# Fitting a nanobody to a bacterial dioxygenase

The target is a bacterial protein of the 2OG-Fe dioxygenase family. Its site combines a strand and adjoining turn with a neighboring helical surface.

Target sequence: MHPELFGPTGLANALSRDGFSFVQAEGIRPILEAAGLRDWEAFAETWNDLGVDTFMADGGRYRRRRFAAFASSSDGLARKAHQPHYQSRDYNPLNGGVARWFEPITDEVAEHPAMQAILTTCHRLFDGLTPEETRPPVWHVEVHQFRIETSPDHEGKPTPEGMHRDGVDWVMVMLVKRENIASGKTMMEDVAHRPIGSFTLTQPMDVALVDDDRVFHGVTALSRLHPEKLAYRDVLVVTFRRA

Starting nanobody: AVQLQASGGGFVQPGGSLRLSCAASGFTFSYFVMGWFRQAPGKEREFVSAISGSGGTTYYADSVKGRFTISRDNSKNTVYLQMNSLRAEDTATYYCARLKGIIFNPSGFPKYVSVWGQGTQVTVSS

Here is the predicted structure of the unmutated complex.
Amino acid sequence: MHPELFGPTGLANALSRDGFSFVQAEGIRPILEAAGLRDWEAFAETWNDLGVDTFMADGGRYRRRRFAAFASSSDGLARKAHQPHYQSRDYNPLNGGVARWFEPITDEVAEHPAMQAILTTCHRLFDGLTPEETRPPVWHVEVHQFRIETSPDHEGKPTPEGMHRDGVDWVMVMLVKRENIASGKTMMEDVAHRPIGSFTLTQPMDVALVDDDRVFHGVTALSRLHPEKLAYRDVLVVTFRRA
Amino acid sequence: AVQLQASGGGFVQPGGSLRLSCAASGFTFSYFVMGWFRQAPGKEREFVSAISGSGGTTYYADSVKGRFTISRDNSKNTVYLQMNSLRAEDTATYYCARLKGIIFNPSGFPKYVSVWGQGTQVTVSS
Repeated sequence: MHPELFGPTGLANALSRDGFSFVQAEGIRPILEAAGLRDWEAFAETWNDLGVDTFMADGGRYRRRRFAAFASSSDGLARKAHQPHYQSRDYNPLNGGVARWFEPITDEVAEHPAMQAILTTCHRLFDGLTPEETRPPVWHVEVHQFRIETSPDHEGKPTPEGMHRDGVDWVMVMLVKRENIASGKTMMEDVAHRPIGSFTLTQPMDVALVDDDRVFHGVTALSRLHPEKLAYRDVLVVTFRRA
Repeated sequence: AVQLQASGGGFVQPGGSLRLSCAASGFTFSYFVMGWFRQAPGKEREFVSAISGSGGTTYYADSVKGRFTISRDNSKNTVYLQMNSLRAEDTATYYCARLKGIIFNPSGFPKYVSVWGQGTQVTVSS
């Protein structure tokens, strides 16, 4: 058992207790480095090469993304053949039930030491938090690189659907970069829609961890610090669900 | 194009040594786990050894532990297999491989292979 995850001061404690956790970069970075993280700056630069998301709920073109799916088991994580992102209508009434094809995450990014360390840590944390009796033999894992942009012509909305659940078991959202952003607050509600927490991911590697069965989550619209300049917010999103 | 070119095979007496090399091109070599596999006539291709992208973690099949050493030189995009104390049962075609994914259990290594190199023959006979 990994003491940095499951020990008395481990990452799992707040997530298990509250259904979500905010971990600052200084708390997560040593764990990721021990798992092999290196070359973070080169990893972050790969967000400059993302495709436009044409499936935004409000019709906007302000989100860029790449997507990959993995199978995660006790043997490891293996990338699945490129496939559409699919979500049931129960969790996404607007786009649910529709196969959405996005640009794939490149081999270089998927195999990057930072990605490897992040996915390893997510597997250990989420699989270990799942009771052995209900732990699936294989997790379906989805990985998204996102960039949300703003410009003088449009507002960037990281979660245009508002407070939501993703329809998965576990979510990790990691900040990669903020450029010219004055906002982008993460909001958490319980299943009765009562506010239970809020925080802003501000430093590279700041991370939010979410038990998707227990909380709703969303991010406020992005505003520009300098109105004349392009602004953007880069995140890595990893989700685990039972296959 | 991703290419893996293995070399260094040959004929050797039992107890002898050989060093295999695999030159890689067409990808960022230091990001990928590299491995060696072998296939004797009439048998399934089997895992021999693997090394992490940084070179910090190595894996060996039980049959070769203590006799074989995997290494890599990321400045030359080359992975090596030093084979010592060779035995007749080490006779096989040896394949260099690039792996993808995260591997917790070496018994699963063949399913993680993304690219196979061409083989190099190793023959151990008196």

All structures and binding changes here are a computational model's predictions, not observations. Numbering is sequential along each chain, without an antibody scheme.

The binder's CDR1 loop lies near target Glu108 and Glu111, while CDR3 pairs its backbone with target Asp75 and Leu77. Each variant makes replacements in the parent, the best binder design so far.

## CDR3 and the Asp75 turn

Q: Binder Phe32 rests against target Glu111, and binder Asn105 hydrogen-bonds to target Asp75. What is the expected outcome of F32L+N105V?

A: Probably greatly diminished binding, so the parent stays. The variant cannot be placed reliably on the target. Losing asparagine's polar side chain may matter, but either replacement could be responsible.

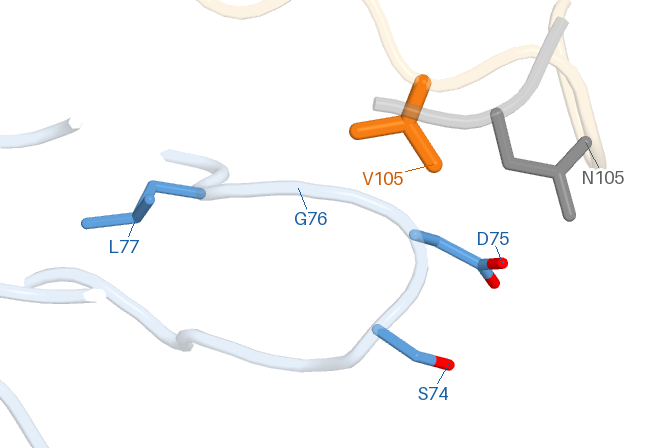
N105V overlaid on the parent's pose near target Asp75, with the old side chain gray, the new one orange and target residues blue. Only one of the repeated predictions is pictured each time, with dashes for its possible hydrogen bonds; some don't hold up in repeat predictions, and the text doesn't count them.

Q: Binder Ile103 grazes target Asp75 and Gly76, while binder Tyr112 hydrogen-bonds to their backbone and touches target Ala78. Should I103L+Y112F keep, gain or lose binding?

A: It is likely to gain binding, and becomes the parent. Leu103 stays peripheral, while Phe112 lies against target Asp75 and Ala78. Binder Ser107 gains a hydrogen bond to Asp75, though binder Lys100 loses its salt bridge. The tyrosine hydroxyl appears dispensable.

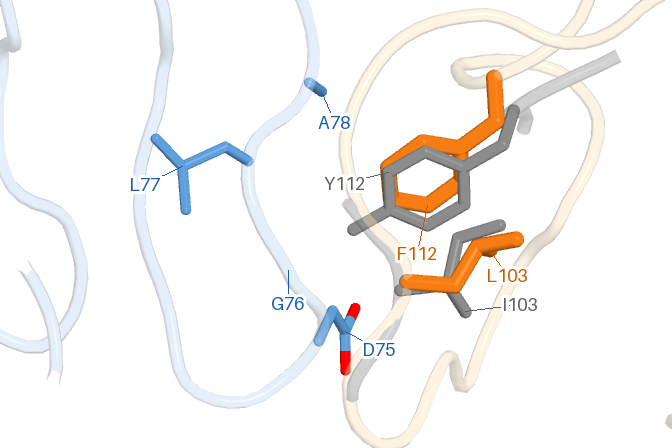
I103L+Y112F beside target Asp75, Gly76 and Ala78.

Q: Say we engineer L103V+G108A, where both old residues only brush target Asp75. Gain, loss, or no real change?

A: A predicted gain, and both replacements carry forward. Val103 remains marginal, but Ala108 now presses against Asp75, and binder Lys100 recovers its salt bridge to target Asp107. The added methyl group may fill a small gap or steady the loop.

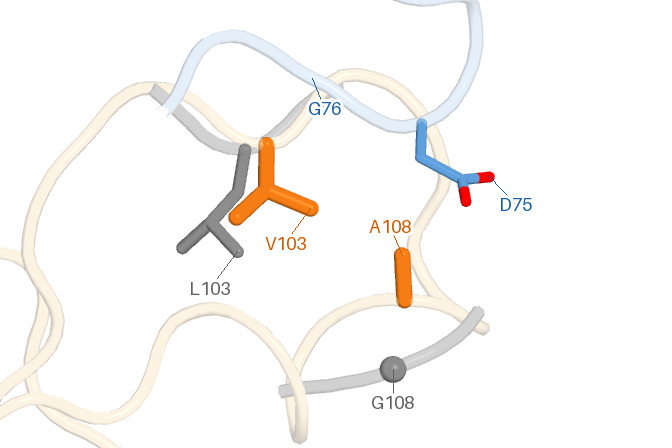
L103V+G108A beside target Asp75 and Gly76.

## Between strand and helix

Q: Binder Ile102 nestles against target Leu77, Gln116 and Leu119, while binder Val103 skims the turn. Is binding with I102M+V103K increased, decreased or unchanged?

A: Sharply decreased, by prediction, and the parent stands. No dependable complex emerges to explain why. Flexible methionine may fit less snugly than branched isoleucine, or lysine may disturb the loop.

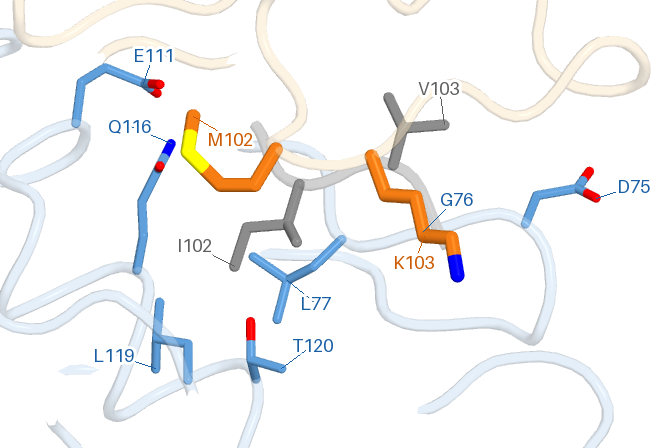
I102M+V103K overlaid on the parent's pose near target Leu77, Gln116 and Leu119.

Q: Suppose I102Y+F104L is present, replacing that same isoleucine and a binder ring that spans target Ser74, Asp75, Gly76, Thr120 and His123. Is this a poorer binder or a better one?

A: A far poorer one in the model, and it is set aside. Its placement is too uncertain to read contacts from. Tyrosine could crowd position 102, while leucine offers less surface at 104.

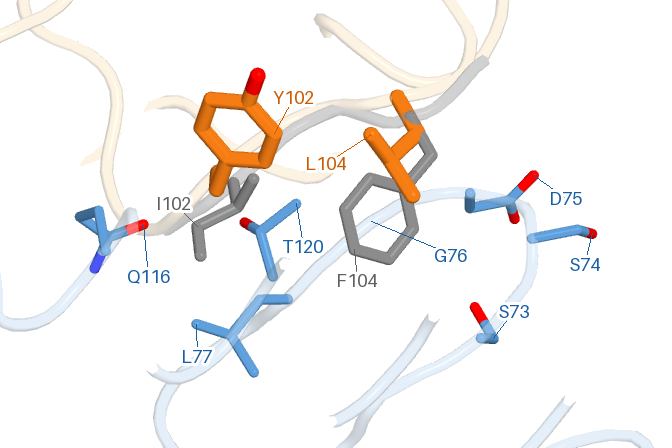
I102Y+F104L among target Leu77, Gln116 and Thr120.

Q: What's I102V+F112Y likely to do? Binder Ile102 still meets target Leu77, Gln116 and Leu119, and binder Phe112 covers target Asp75, Gly76 and Ala78.

A: Likely diminish binding, so neither replacement is kept. Val102 retains the backbone bond to Leu77 but packs only against Gln116. Tyr112 hydrogen-bonds to the Gly76 backbone, and binder Lys100 loses its salt bridge. The shorter side chain at 102 plausibly costs hydrophobic contact, although the restored hydroxyl may also contribute.

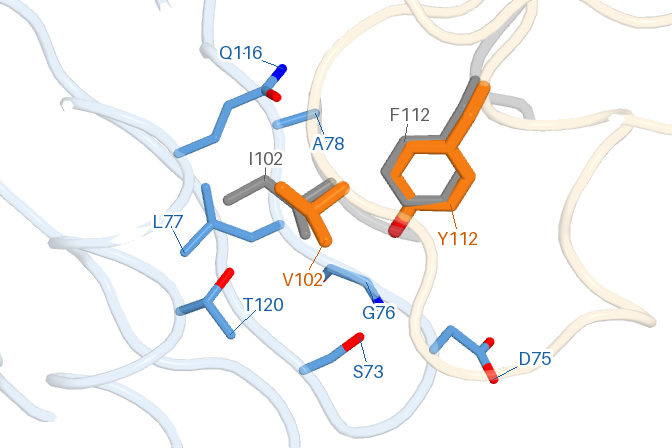
I102V+F112Y near target Gly76, Leu77, Ala78 and Gln116.

Q: Binder Phe32 touches target Glu111, and binder Phe104 reaches from the turn to the helix. What outcome should we expect from F32R+F104L?

A: Probably much weaker binding, leaving the parent in place. Arg32 forms a salt bridge with Glu111, but binder Lys100 and Gly101 lose their contacts with that glutamate, and Lys100 also releases target Asp107. Leu104 still reaches target Thr120 and His123. Arginine may displace useful interactions, and leucine may substitute poorly for a flat ring.

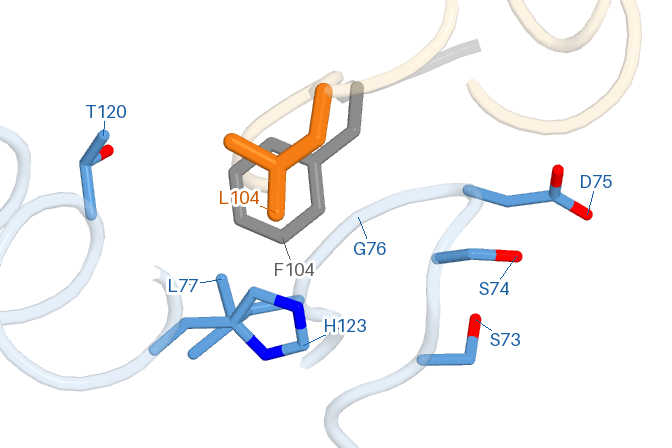
F104L beside target Gly76, Leu77, Thr120 and His123.

Q: Is V103Y+F104W expected to keep, gain or lose binding? Binder Val103 hardly meets the turn, whereas Phe104 lies against both turn and helix.

A: It is likely to lose a great deal, and is dropped. Tyr103 remains peripheral, and Trp104 keeps the backbone bond to target Asp75 and the helix contacts. Binder Phe112 loses contact with target Asp75 and Gly76. Extra bulk may shift the loop, but the contacts scarcely explain so large a loss.

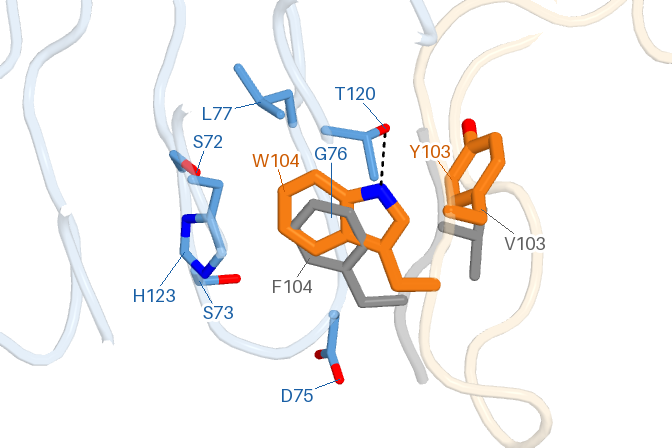
V103Y+F104W near target Asp75, Gly76, Thr120 and His123.

Q: Say we introduce T28V+F104Q, where binder Thr28 hydrogen-bonds to target Glu108 and binder Phe104 bridges turn and helix. Gain, loss, or no real change?

A: A large predicted loss, so the parent remains. Val28 touches Glu108 without the hydrogen bond. Gln104 holds the turn but no longer contacts target Thr120 or His123, and binder Lys100 loses its salt bridge. Each new side chain may have the wrong polarity for its surroundings.

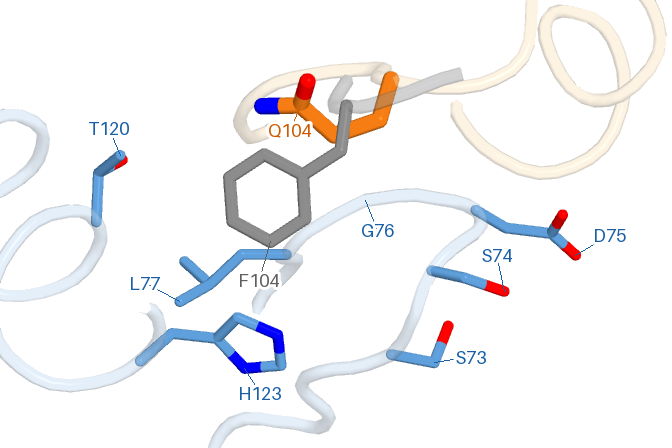
F104Q with target Asp75, Gly76, Thr120 and His123.

## Around Glu111

Q: Binder Phe32 leans on target Glu111, while binder Leu99 in CDR3 has no lasting target contact. Would you classify binding with F32H+L99I as increased, decreased or unchanged?

A: Increased, the model predicts, and this variant becomes the parent. His32 keeps the packing and adds a hydrogen bond to Glu111. Binder Lys100 moves its salt bridge from target Asp107 to Glu111, and binder Tyr31 gains a backbone hydrogen bond to target Gln116, though binder Gly101 loses its bond to Glu111. A polar ring plausibly suits this acidic neighbor. Ile99 makes no steady contact but could help indirectly.

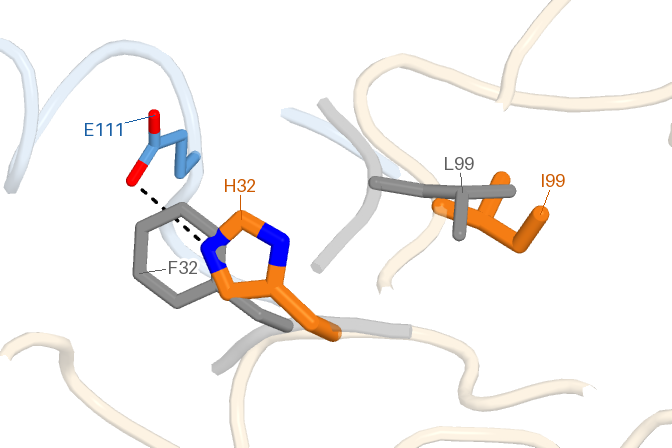
F32H+L99I with target Glu111.

## The His123 patch and the flanks of the site

Q: Binder Tyr31 lies across target Glu108, Glu111, His112 and Pro113, and binder Phe104 touches the turn plus target Leu77, Thr120 and His123. Suppose Y31F+F104E is present: is the binder better or poorer?

A: Much poorer, as computed, and the parent is retained. No trustworthy binding arrangement appears. Putting a carboxylate in the ring's place, near target Asp75, seems costly, though losing the Tyr31 hydroxyl may matter too.

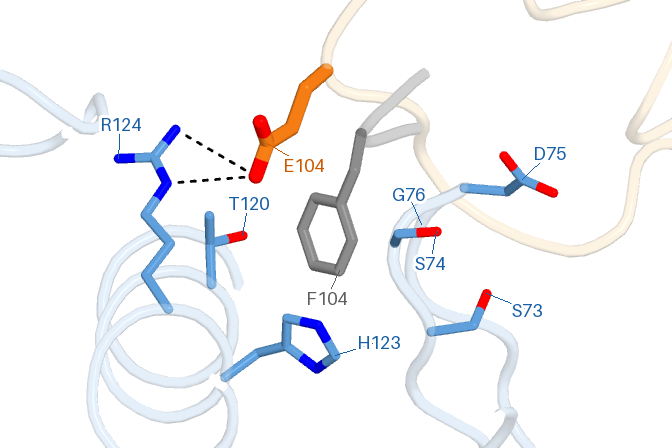
F104E near target Asp75, Thr120 and His123.

Q: Binder Gly53 in CDR2 just brushes target Arg38, and binder Phe104 spans turn and helix. What's G53I+F104L likely to do?

A: Likely reduce binding, so it is not carried forward. Ile53 reaches target Pro113, while Leu104 keeps target Gly76, Leu77 and His123 but misses Ser74 and Thr120. The added CDR2 contact apparently cannot make up for the ring.

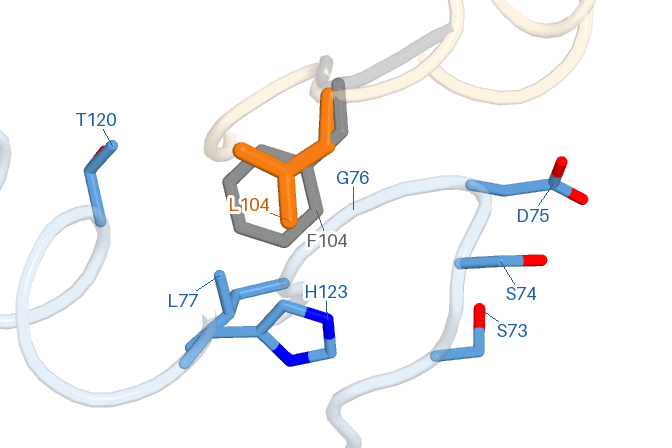
F104L among target Ser74, Leu77, Thr120 and His123.

Q: What is the expected outcome of G56S+F104K, which replaces a CDR2 glycine lacking steady target contact along with the same bridging phenylalanine?

A: Probably severely diminished binding, and the parent stays. The model settles on no convincing complex. Despite the nearby target Asp75, a flexible, positively charged chain seems a poor match for this patch.

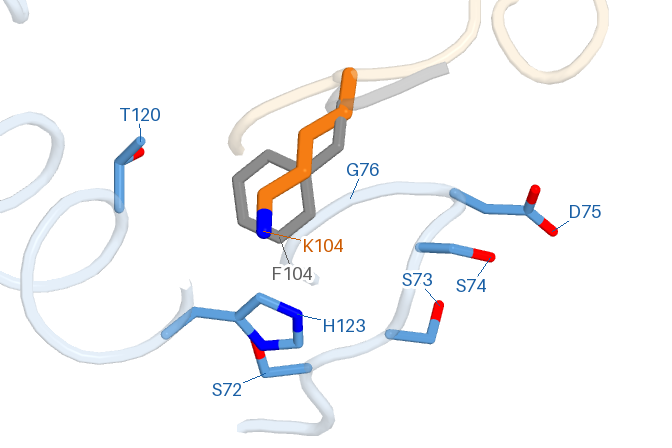
F104K near target Asp75, Thr120 and His123.

Q: Binder Lys100 forms a salt bridge with target Glu111, and binder Ala108 rests on target Asp75. Should K100R+A108G keep, gain or lose binding?

A: It is likely to lose binding, and is not kept. Arg100 bridges both target Asp107 and Glu111, but Gly108 scarcely reaches Asp75, and binder Asn105 loses its backbone bond there. A looser hold on the turn may outweigh the extra salt bridge.

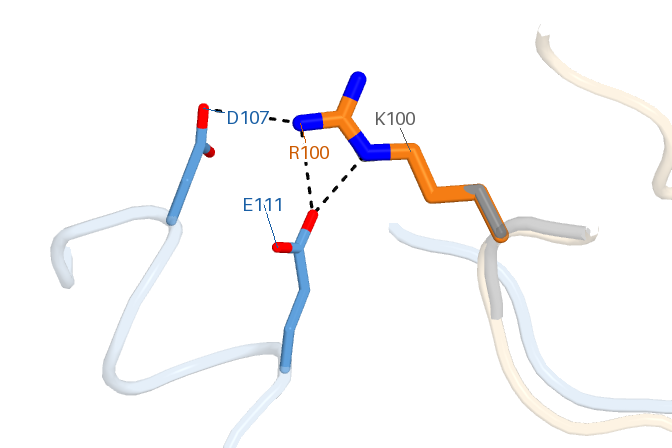
K100R with target Asp107 and Glu111.

Q: Say we make F104T+A108K, replacing the binder's bridging ring and the methyl group against target Asp75. Gain, loss, or no real change?

A: A steep predicted loss, leaving the parent unchanged. Without a reliable bound structure, the cause is uncertain. Threonine may be too short to span the patch, and lysine too large for alanine's place.

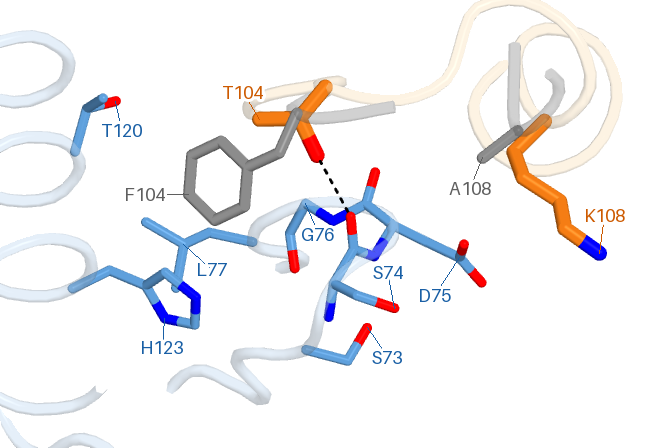
F104T+A108K near target Asp75, Leu77, Thr120 and His123.

## The whole interface

The best design is the F32H+L99I variant, which differs from the start by F32H+L99I+I103V+G108A+Y112F. It is predicted to bind far better than the starting nanobody, with a confidently modelled interface.

Its sequence: AVQLQASGGGFVQPGGSLRLSCAASGFTFSYHVMGWFRQAPGKEREFVSAISGSGGTTYYADSVKGRFTISRDNSKNTVYLQMNSLRAEDTATYYCARIKGIVFNPSAFPKFVSVWGQGTQVTVSS

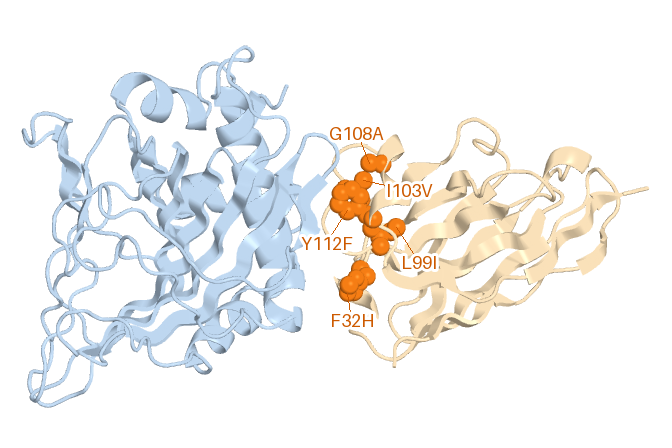
The whole complex, with the target pale blue, the binder pale orange and side chains that differ from the start as orange spheres.

The predictions favor a CDR3 that pairs its backbone with target Asp75 and Leu77 while presenting two hydrophobic side chains, isoleucine at 102 and phenylalanine at 104. Every variant altering either fares worse, although replacements always come in pairs, so individual contributions remain inferences.

Around the target's turn, the favored binder has a small alanine at 108 and a plain aromatic ring at 112, with Asn105 and Lys111 holding target Asp75. Peripheral binder position 103 accepts leucine or valine. Near target Glu111, the predictions favor binder Tyr31 for packing, a hydrogen-bonding histidine at 32 and lysine at 100. They disfavor charged, polar, smaller or bulkier residues at 104, reshaping the side chain at 102, and new salt bridges gained at the expense of backbone hydrogen bonds.